Interviewer: What is the target, and where does the binder sit?

Designer: It is a SiaC family regulatory phosphoprotein domain-containing protein from Pseudomonadota, possibly just one domain of it. The binder, a nanobody, is modelled against its beta strands and nearby loops. All structures and effects here come from computation rather than measurement.

Interviewer: The target sequence is: MDNLYIAATTTSPEIDFQFDQNVLTFRGESYPENAAAFYAPVIEQLRAYLASCRDVVITVEVTLTYFNSSSTKMLFSVFDALDQAASAGNQVLVRWFRDAEDETILEFGEELQADFTAIQFTDCPVAT

The starting nanobody is: QVQLVESGGGLVQAGGSLRLSCAASGNISNITFMGWYRQTPGSQRELVATIDSKGLDGAGNTNYVDSVKGRFTISGDNAKNTVYLQMSSLKPEDTAVYYCNLAAYSLRELRPTYYWGQGTQVTVSS

Predicted structure:
């Protein structure tokens, strides 16, 4: 299955899914005009990849410095797919990179961690 | 450039204990987490434990794979740039090469840099 790359725009993040290396990356800010339109193909490809995974270690790096409420709905769908893959016997390692002072991003990460218990979630505060 | 040096591996009887150390040297800034991974022949490296940068001061979070919870403890010493893995109640299935890992990150560049040690063998005899 081919890797997925979507370049960042002013309103949408960079998506860099290196499926051949089992490394999935989200970078930037997320407030696209239509979150479902942006994320639907991302989630579709993610689910297809995860369905092919058997006993693999998957690394997910997330550095989203801002995201709006419609993006949070899509992120829950992303993490649900990851959690299902983790429950199926893969080791899913999520690295949640954020400004150490950003309490809003911290709190959303805590919500994800509480809802999706099969993934191995690491909060990664970064000093500026 | 950064180097990670693991120590403390060796041969131990089942039920025994070992303490692994990982010393980081070089010009290191913006450490976000350190951790331990392990690998057996024919398998991918699997996560064992992580400690975030706040945990190196005792205020942050640790995470463990389920198979080691209650038996292994990760801790840090910021003054020495060192992370430890205290391993207790060791089982033959804990036999593996243990690797130290460190992530450093810049929000300006939005990219992590990962550093790995060369590994230290742990062998648990029955």
């Amino acid at each position: 299955m081919d890797n997925l790359y979507i370049a960042a725009t002013t309103t949408s993040p960079e998506i860099d899914f290196q499926f051949d290396q089992n490394v999935l990356t989200f970078r930037g800010e997320s407030y696209p005009e239509n979150a479902a339109a942006f994320y639907a193909p991302v989630i579709e490809q993610l689910r297809a990849y995860l369905a092919s995974c058997r006993d693999v270690v998957i690394t997910v790096e997330v550095t989203l410095t801002y995201f709006n409420s419609s993006s949070t709905k899509m992120l829950f769908s992303v993490f649900d797919a990851l959690d299902q893959a983790a429950s199926a016997g893969n080791q899913v390692l999520v690295r949640w990179f954020r400004d150490a002072e950003d309490e809003t991003i911290l709190e959303f990460g805590e919500e994800l961690q509480a809802d999706f218990t099969a993934i191995q979630f690491t909060d990664c505060p970064v000093a500026t | 450039q950064v180097q990670l040096v693991e120590s403390g591996g060796g041969l131990v009887q089942a039920g025994g204990s070992l303490r692994l150390s990982c010393a980081a040297s070089g010009n290191i800034s913006n450490i976000t987490f350190m951790g331990w991974y392990r690998q057996t022949p024919g398998s991918q490296r699997e996560l064992v434990a992580t400690i975030d940068s706040k945990g190196l001061d005792g205020a942050g979070n640790t995470n463990y794979v389920d198979s080691v919870k209650g038996r292994f403890t990760i801790s840090g010493d910021n003054a020495k740039n060192t992370v430890y893995l205290q391993m207790s109640s060791l089982k033959p299935e804990d036999t593996a090469v243990y690797y130290c890992n460190l992530a450093a990150y810049s929000l300006r560049e939005l990219r992590p840099t990962y550093y790995w040690g060369q590994g230290t063998q742990v062998t648990v005899s029955s």

Numbering runs sequentially along each chain, with no antibody scheme. What does the first step, L107T in the binder's CDR3, do?

Designer: The predicted effect is negative. Leucine only grazes the target's V126 and T128, and the smaller, more polar threonine leaves no reliable pose. Such light contacts don't explain the loss.

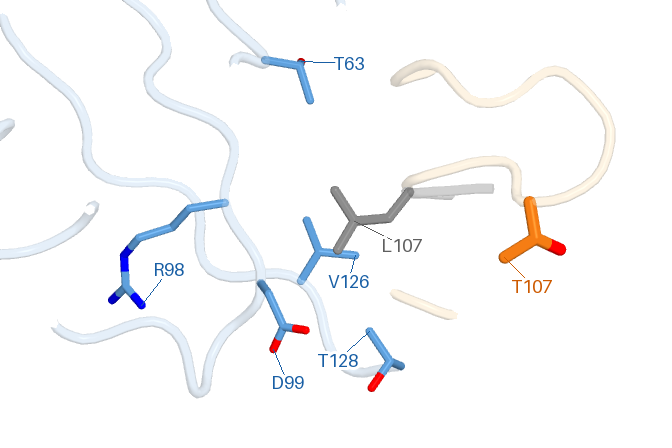
L107T, laid onto the earlier pose near target V126 and T128, with the old side chain gray, the new one orange and target residues blue. These views use one predicted model apiece and draw its polar contacts as dashes; only those that persist from model to model count as bonds in the text.

Interviewer: And R111N, in the same loop?

Designer: The modelled interaction gets much weaker. Arginine lies against the target's R27 despite their like charges, and with asparagine the pose becomes uncertain. Arginines can stack their flat ends, which a short amide may not reproduce.

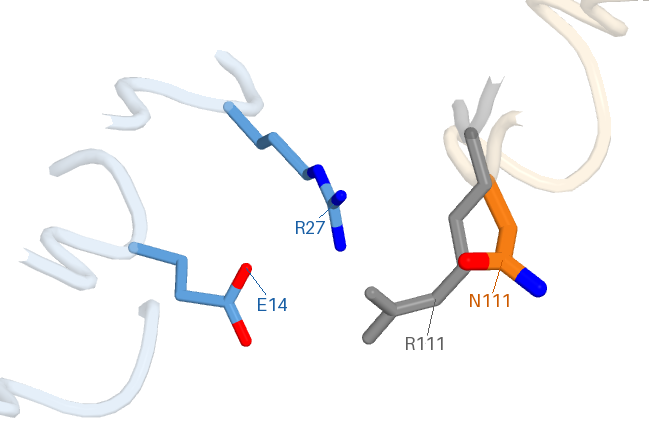
R111N with target E14 and R27.

Interviewer: What about N30R in CDR1 with Y105S in CDR3?

Designer: That is computed to be highly unfavorable, with no dependable pose. N30 merely brushes the target's A127, whereas Y105 covers its T63, F97 and V126. Losing the ring is a plausible cause, though the mutations aren't separated.

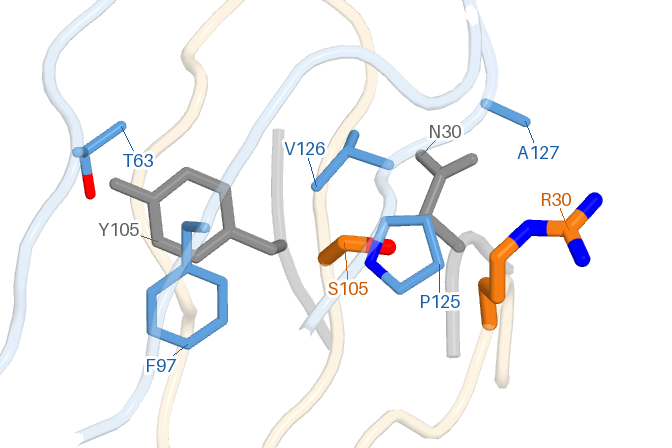
Y105S and N30R with target T63, F97, V126 and A127.

Interviewer: How does P112Q in CDR3 fare?

Designer: It is expected to be a weaker binder, and cannot be placed confidently. Proline rests on the target's F97. A flexible, polar glutamine may sacrifice both that fit and the loop's stiffness.

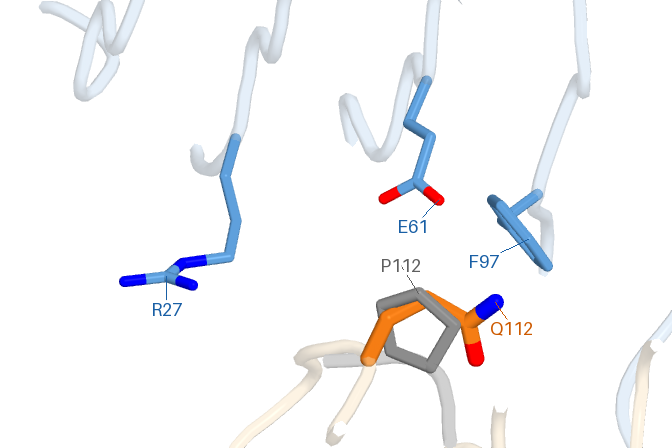
P112Q with target R27, E61 and F97.

Interviewer: And D52R in CDR2 with Y105N?

Designer: The predicted effect is strongly negative. D52 sits near the target's D123, so reversing its charge could relieve repulsion, but the binder also loses the ring at 105 again. No trustworthy pose emerges, and neither mutation can be singled out.

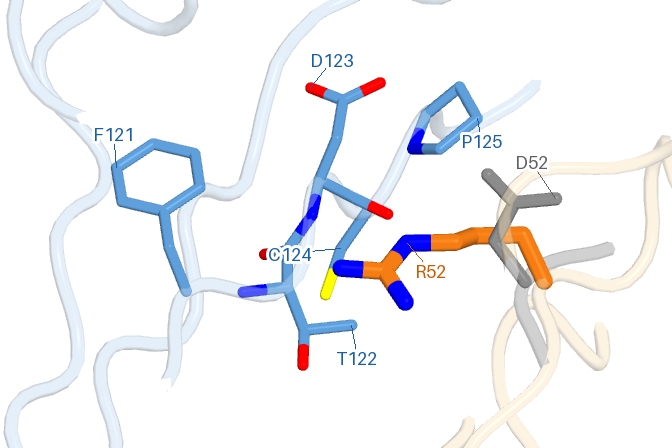
D52R, laid onto the earlier pose, with target T122, D123 and C124.

Interviewer: What happens with Y105F?

Designer: The modelled interaction gets stronger, and this replaces the starting design as the current lead. Phenylalanine keeps the ring without the hydroxyl. Of tyrosine's target partners, T63, F97 and V126, it retains only V126 here, so the contacts don't explain the gain.

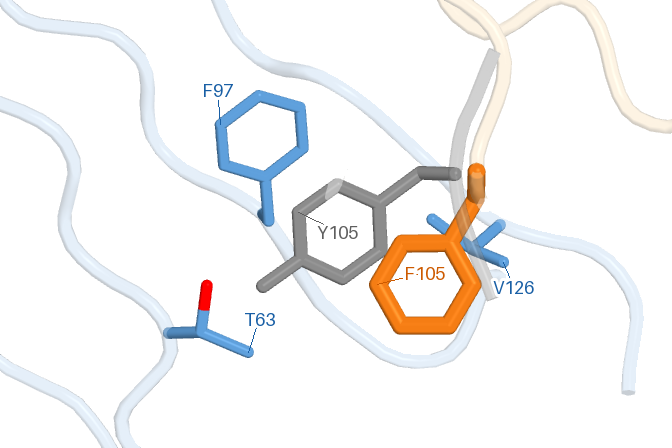
Y105F with target T63, F97 and V126.

Interviewer: Next, T32Q in CDR1 with A103T in CDR3?

Designer: The pair is computed to be favorable, and both carry forward. Position 32 trades the target's C124 and V126 for F97, while 103, previously without a steady partner, now grazes the target's R95.

The pose also shifts. In the binder's framework, N63 meets target L93, the Y64 backbone hydrogen-bonds to target Q91, and V65 reaches target V57. Binder Y37 loses its hydrogen bond to target R95, and binder Q44 leaves V57. The gain may come from this reseating as a whole.

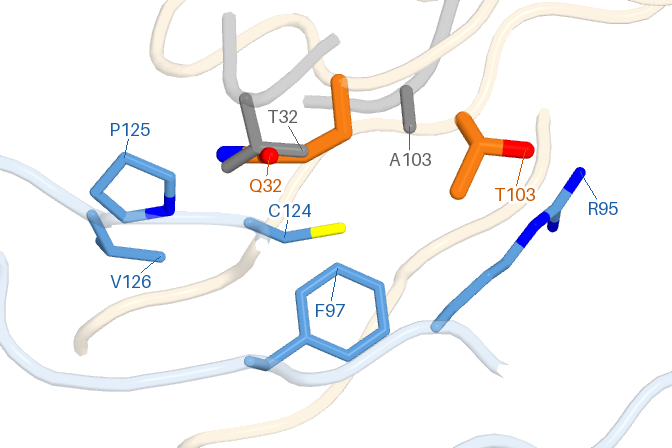
T32Q and A103T with target R95, F97, C124 and V126.

Interviewer: What does Y114L in CDR3 do?

Designer: Its predicted effect is negative. Tyrosine lies against the target's E61 and hydrogen-bonds to it, while leucine has no donor and makes no lasting contact. A new hydrogen bond from binder N63 to target Q120 apparently doesn't compensate.

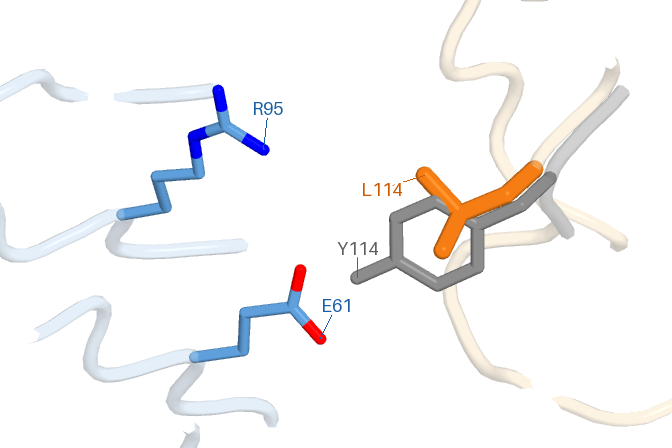
Y114L with target E61 and R95.

Interviewer: And Y114H?

Designer: This is expected to be a much stronger binder, and becomes the current lead. Histidine keeps the hydrogen bond to target E61 without tyrosine's packing. Meanwhile, binder Q44 settles against target D20 and hydrogen-bonds to N22. Perhaps the smaller ring lets the framework sit better.

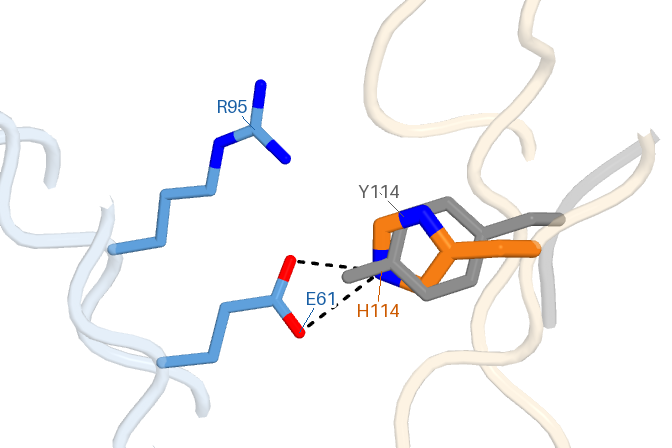
Y114H with target E61 and R95.

Interviewer: How about K54A in CDR2 with L107V?

Designer: The predicted effect is about neutral, so neither is kept. Position 54 has no steady target contact either way, and valine leans on the target's T128 as leucine does.

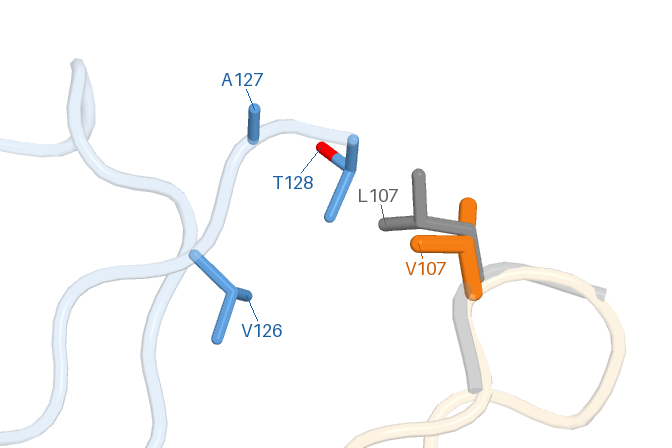
L107V with target V126, A127 and T128.

Interviewer: And T50E in CDR2 with H114Q?

Designer: Together they are computed to be very unfavorable. Position 50 goes from brushing the target's R95 to forming a salt bridge with it, but glutamine at 114 only skims target E61 and R95, losing the hydrogen bond. Binder Q44 also leaves target D20 and N22, and binder L47 leaves target V57. Those losses may outweigh the bridge.

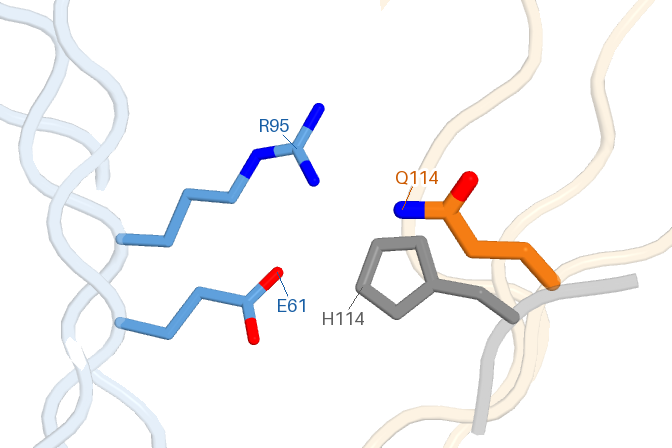
H114Q with target E61 and R95.

Interviewer: What comes of F33N in CDR1?

Designer: The modelled interaction gets far weaker. Phenylalanine spreads across the target's R95, T122 and C124, while asparagine scarcely reaches R95. With no other mutation involved, this suggests the patch needs a broad, nonpolar surface.

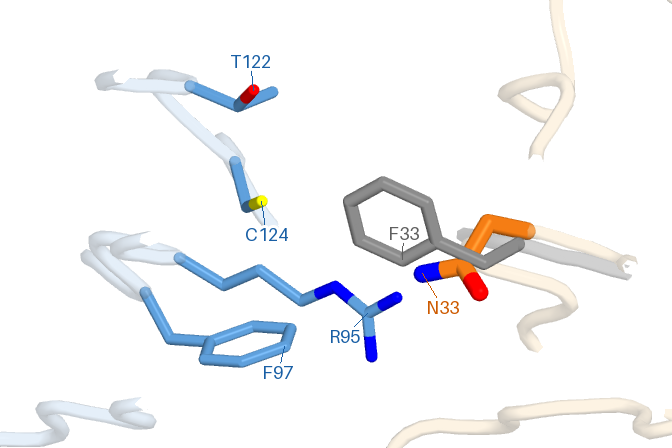
F33N with target R95, T122 and C124.

Interviewer: What about L56M in CDR2, with S106D and T113V in CDR3?

Designer: The predicted effect is positive, and all three join the current lead. None of these positions touches the target steadily before or after, and binder L107 loses its packing against target T128. The contacts leave this gain unexplained.

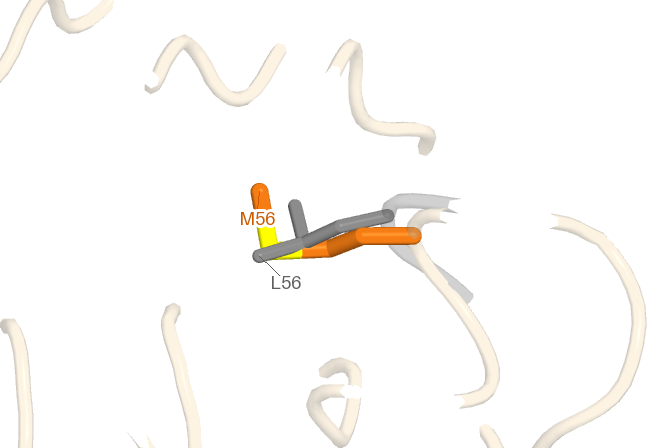
L56M, with no target residue close enough to be drawn.

Interviewer: And F105L, L107F and R111Y, all in CDR3?

Designer: That variant is expected to be a much weaker binder. In the current lead, F105 covers target T63, F97 and V126, and leucine drops T63. Position 107 loses its faint touch on the target's tail. Tyrosine at 111 stays against target R27, adds T63 and hydrogen-bonds to the G28 backbone.

Elsewhere, binder T50 and L110 gain contacts with target R95 and R98, respectively. However, binder E109 loses its backbone hydrogen bond to target R27, and binder D66 loosens its hold on target Q91 and nears the like-charged target D55. No single mutation can take the blame.

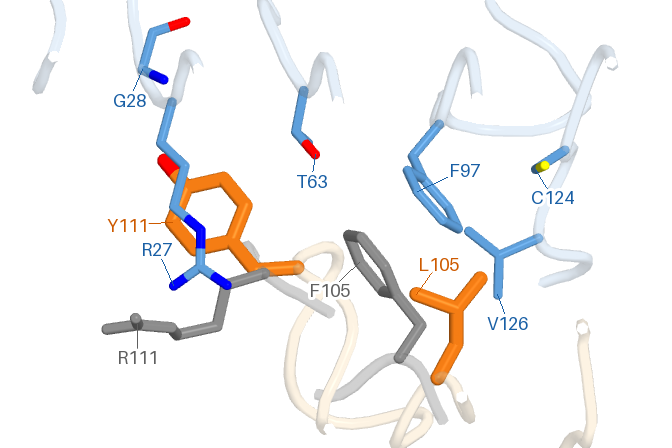
F105L and R111Y with target R27, G28, T63, F97 and V126.

Interviewer: How do F33L and T103D turn out?

Designer: Their predicted effect is strongly negative. Aspartate forms a salt bridge with target R95, which threonine only grazes. Leucine keeps R95 but misses target T122 and C124. Binder Q32 and L47 pick up contacts, yet L47 leaves target V57, and binder Q44 loses its hydrogen bonds to target D20 and N22. Reduced coverage at 33 may contribute.

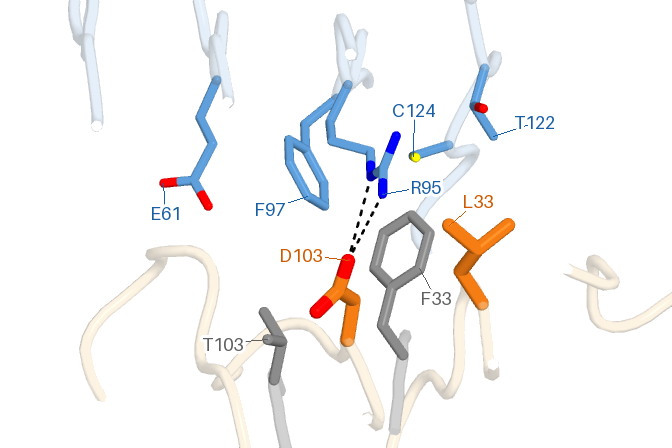
F33L and T103D with target E61, R95, T122 and C124.

Interviewer: And F33E with L110F in CDR3?

Designer: This is computed to be highly unfavorable. Glutamate replaces the ring's broad packing with a salt bridge to target R95. Position 110 goes from glancing contacts to resting on target T63, T65 and D99. Binder D66 loses a hydrogen bond to target Q91, and binder P112 comes off target E61. Charge pairing seems a poor substitute for the ring, although L110F could share the blame.

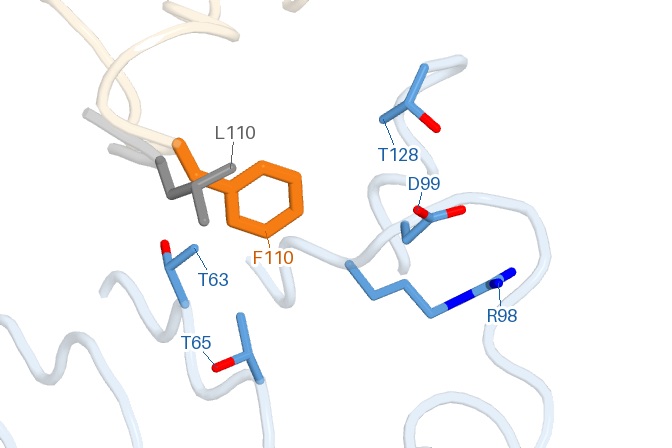
L110F with target T63, T65 and D99.

Interviewer: What does P112Y do?

Designer: The modelled interaction gets much weaker. Proline fits against target E61 and F97, whereas tyrosine lies on E61 and R95. Binder Q32 also leaves F97, and binder D66 loses a hydrogen bond to target Q91, though binder L107 gains packing on target V126. The bulky ring probably disturbs the fit around F97.

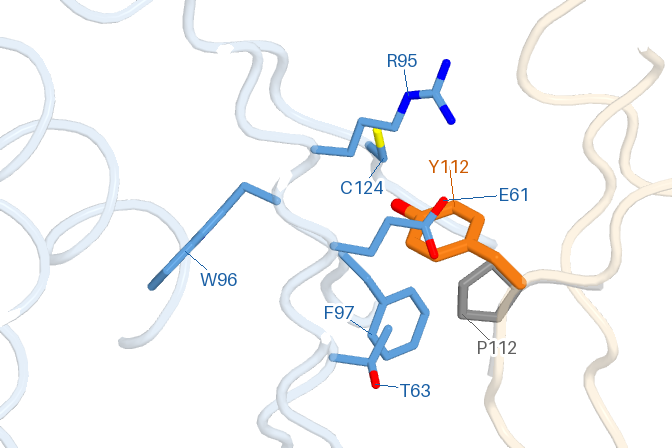
P112Y with target E61, R95 and F97.

Interviewer: And P112L with H114Y?

Designer: The predicted effect is negative. Leucine keeps proline's target partners, E61 and F97, tyrosine hydrogen-bonds to and rests on E61, and binder R111 gains a salt bridge with target E14. These contacts don't explain the decline. Undoing the favorable Y114H is a likely factor, so leucine's own effect is unclear.

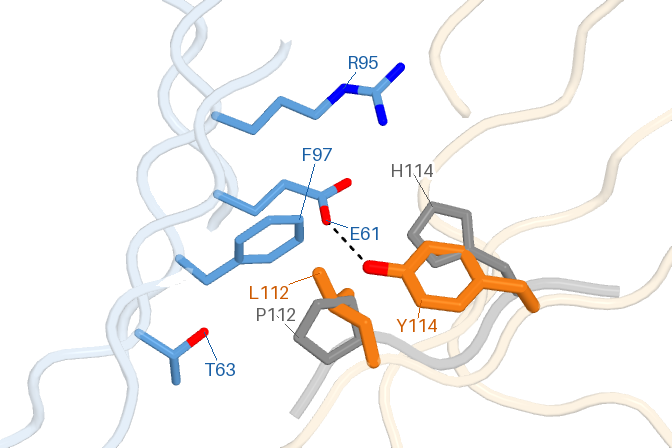
P112L and H114Y with target E61, R95 and F97.

Interviewer: Which design comes out best overall?

Designer: The current lead, carrying T32Q, L56M, A103T, Y105F, S106D, T113V and Y114H. It is expected to be a much stronger binder than the start, and its interface is predicted with confidence.

Its sequence is: QVQLVESGGGLVQAGGSLRLSCAASGNISNIQFMGWYRQTPGSQRELVATIDSKGMDGAGNTNYVDSVKGRFTISGDNAKNTVYLQMSSLKPEDTAVYYCNLTAFDLRELRPVHYWGQGTQVTVSS

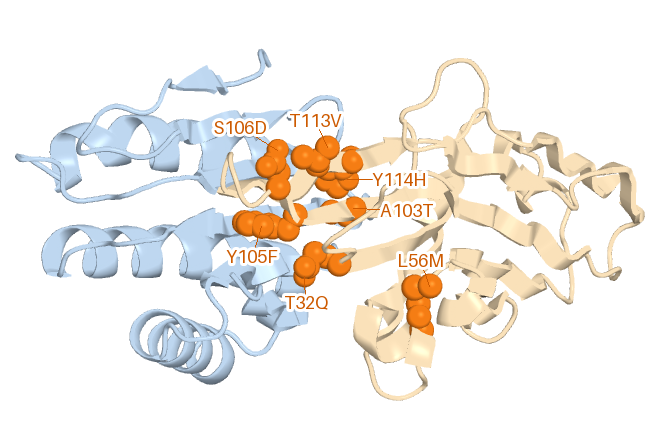
The final complex, with the target pale blue, the binder pale orange and side chains that differ from the start as orange spheres.

Interviewer: So what does this target want from a binder?

Designer: The predictions favor aromatic rings over its strands, with binder F33 on target R95, T122 and C124, and binder F105 on target T63, F97 and V126. In CDR3 they also favor a compact proline at 112 against target E61 and F97, histidine at 114 hydrogen-bonding to E61, and a long arginine at 111 alongside target R27.

Around that core, binder Q32 adds cover on target F97, and the framework contributes too. Its nonpolar L47 and V65 meet target V57, its L47 and N63 meet target L93, its Q44 hydrogen-bonds to target D20 and N22, and its Y64 backbone and D66 to target Q91.

The predictions argue against small polar replacements for the rings at 33 and 105, although the evidence at 105 comes from paired mutations. They also disfavor glutamine or tyrosine at 112, and side chains at 114 that lose the hydrogen bond. Every variant that adds a salt bridge to target R95 gives up other contacts and is computed to be much weaker, so the predictions favor preserving the existing packing and hydrogen bonds over trading them for that charge pair.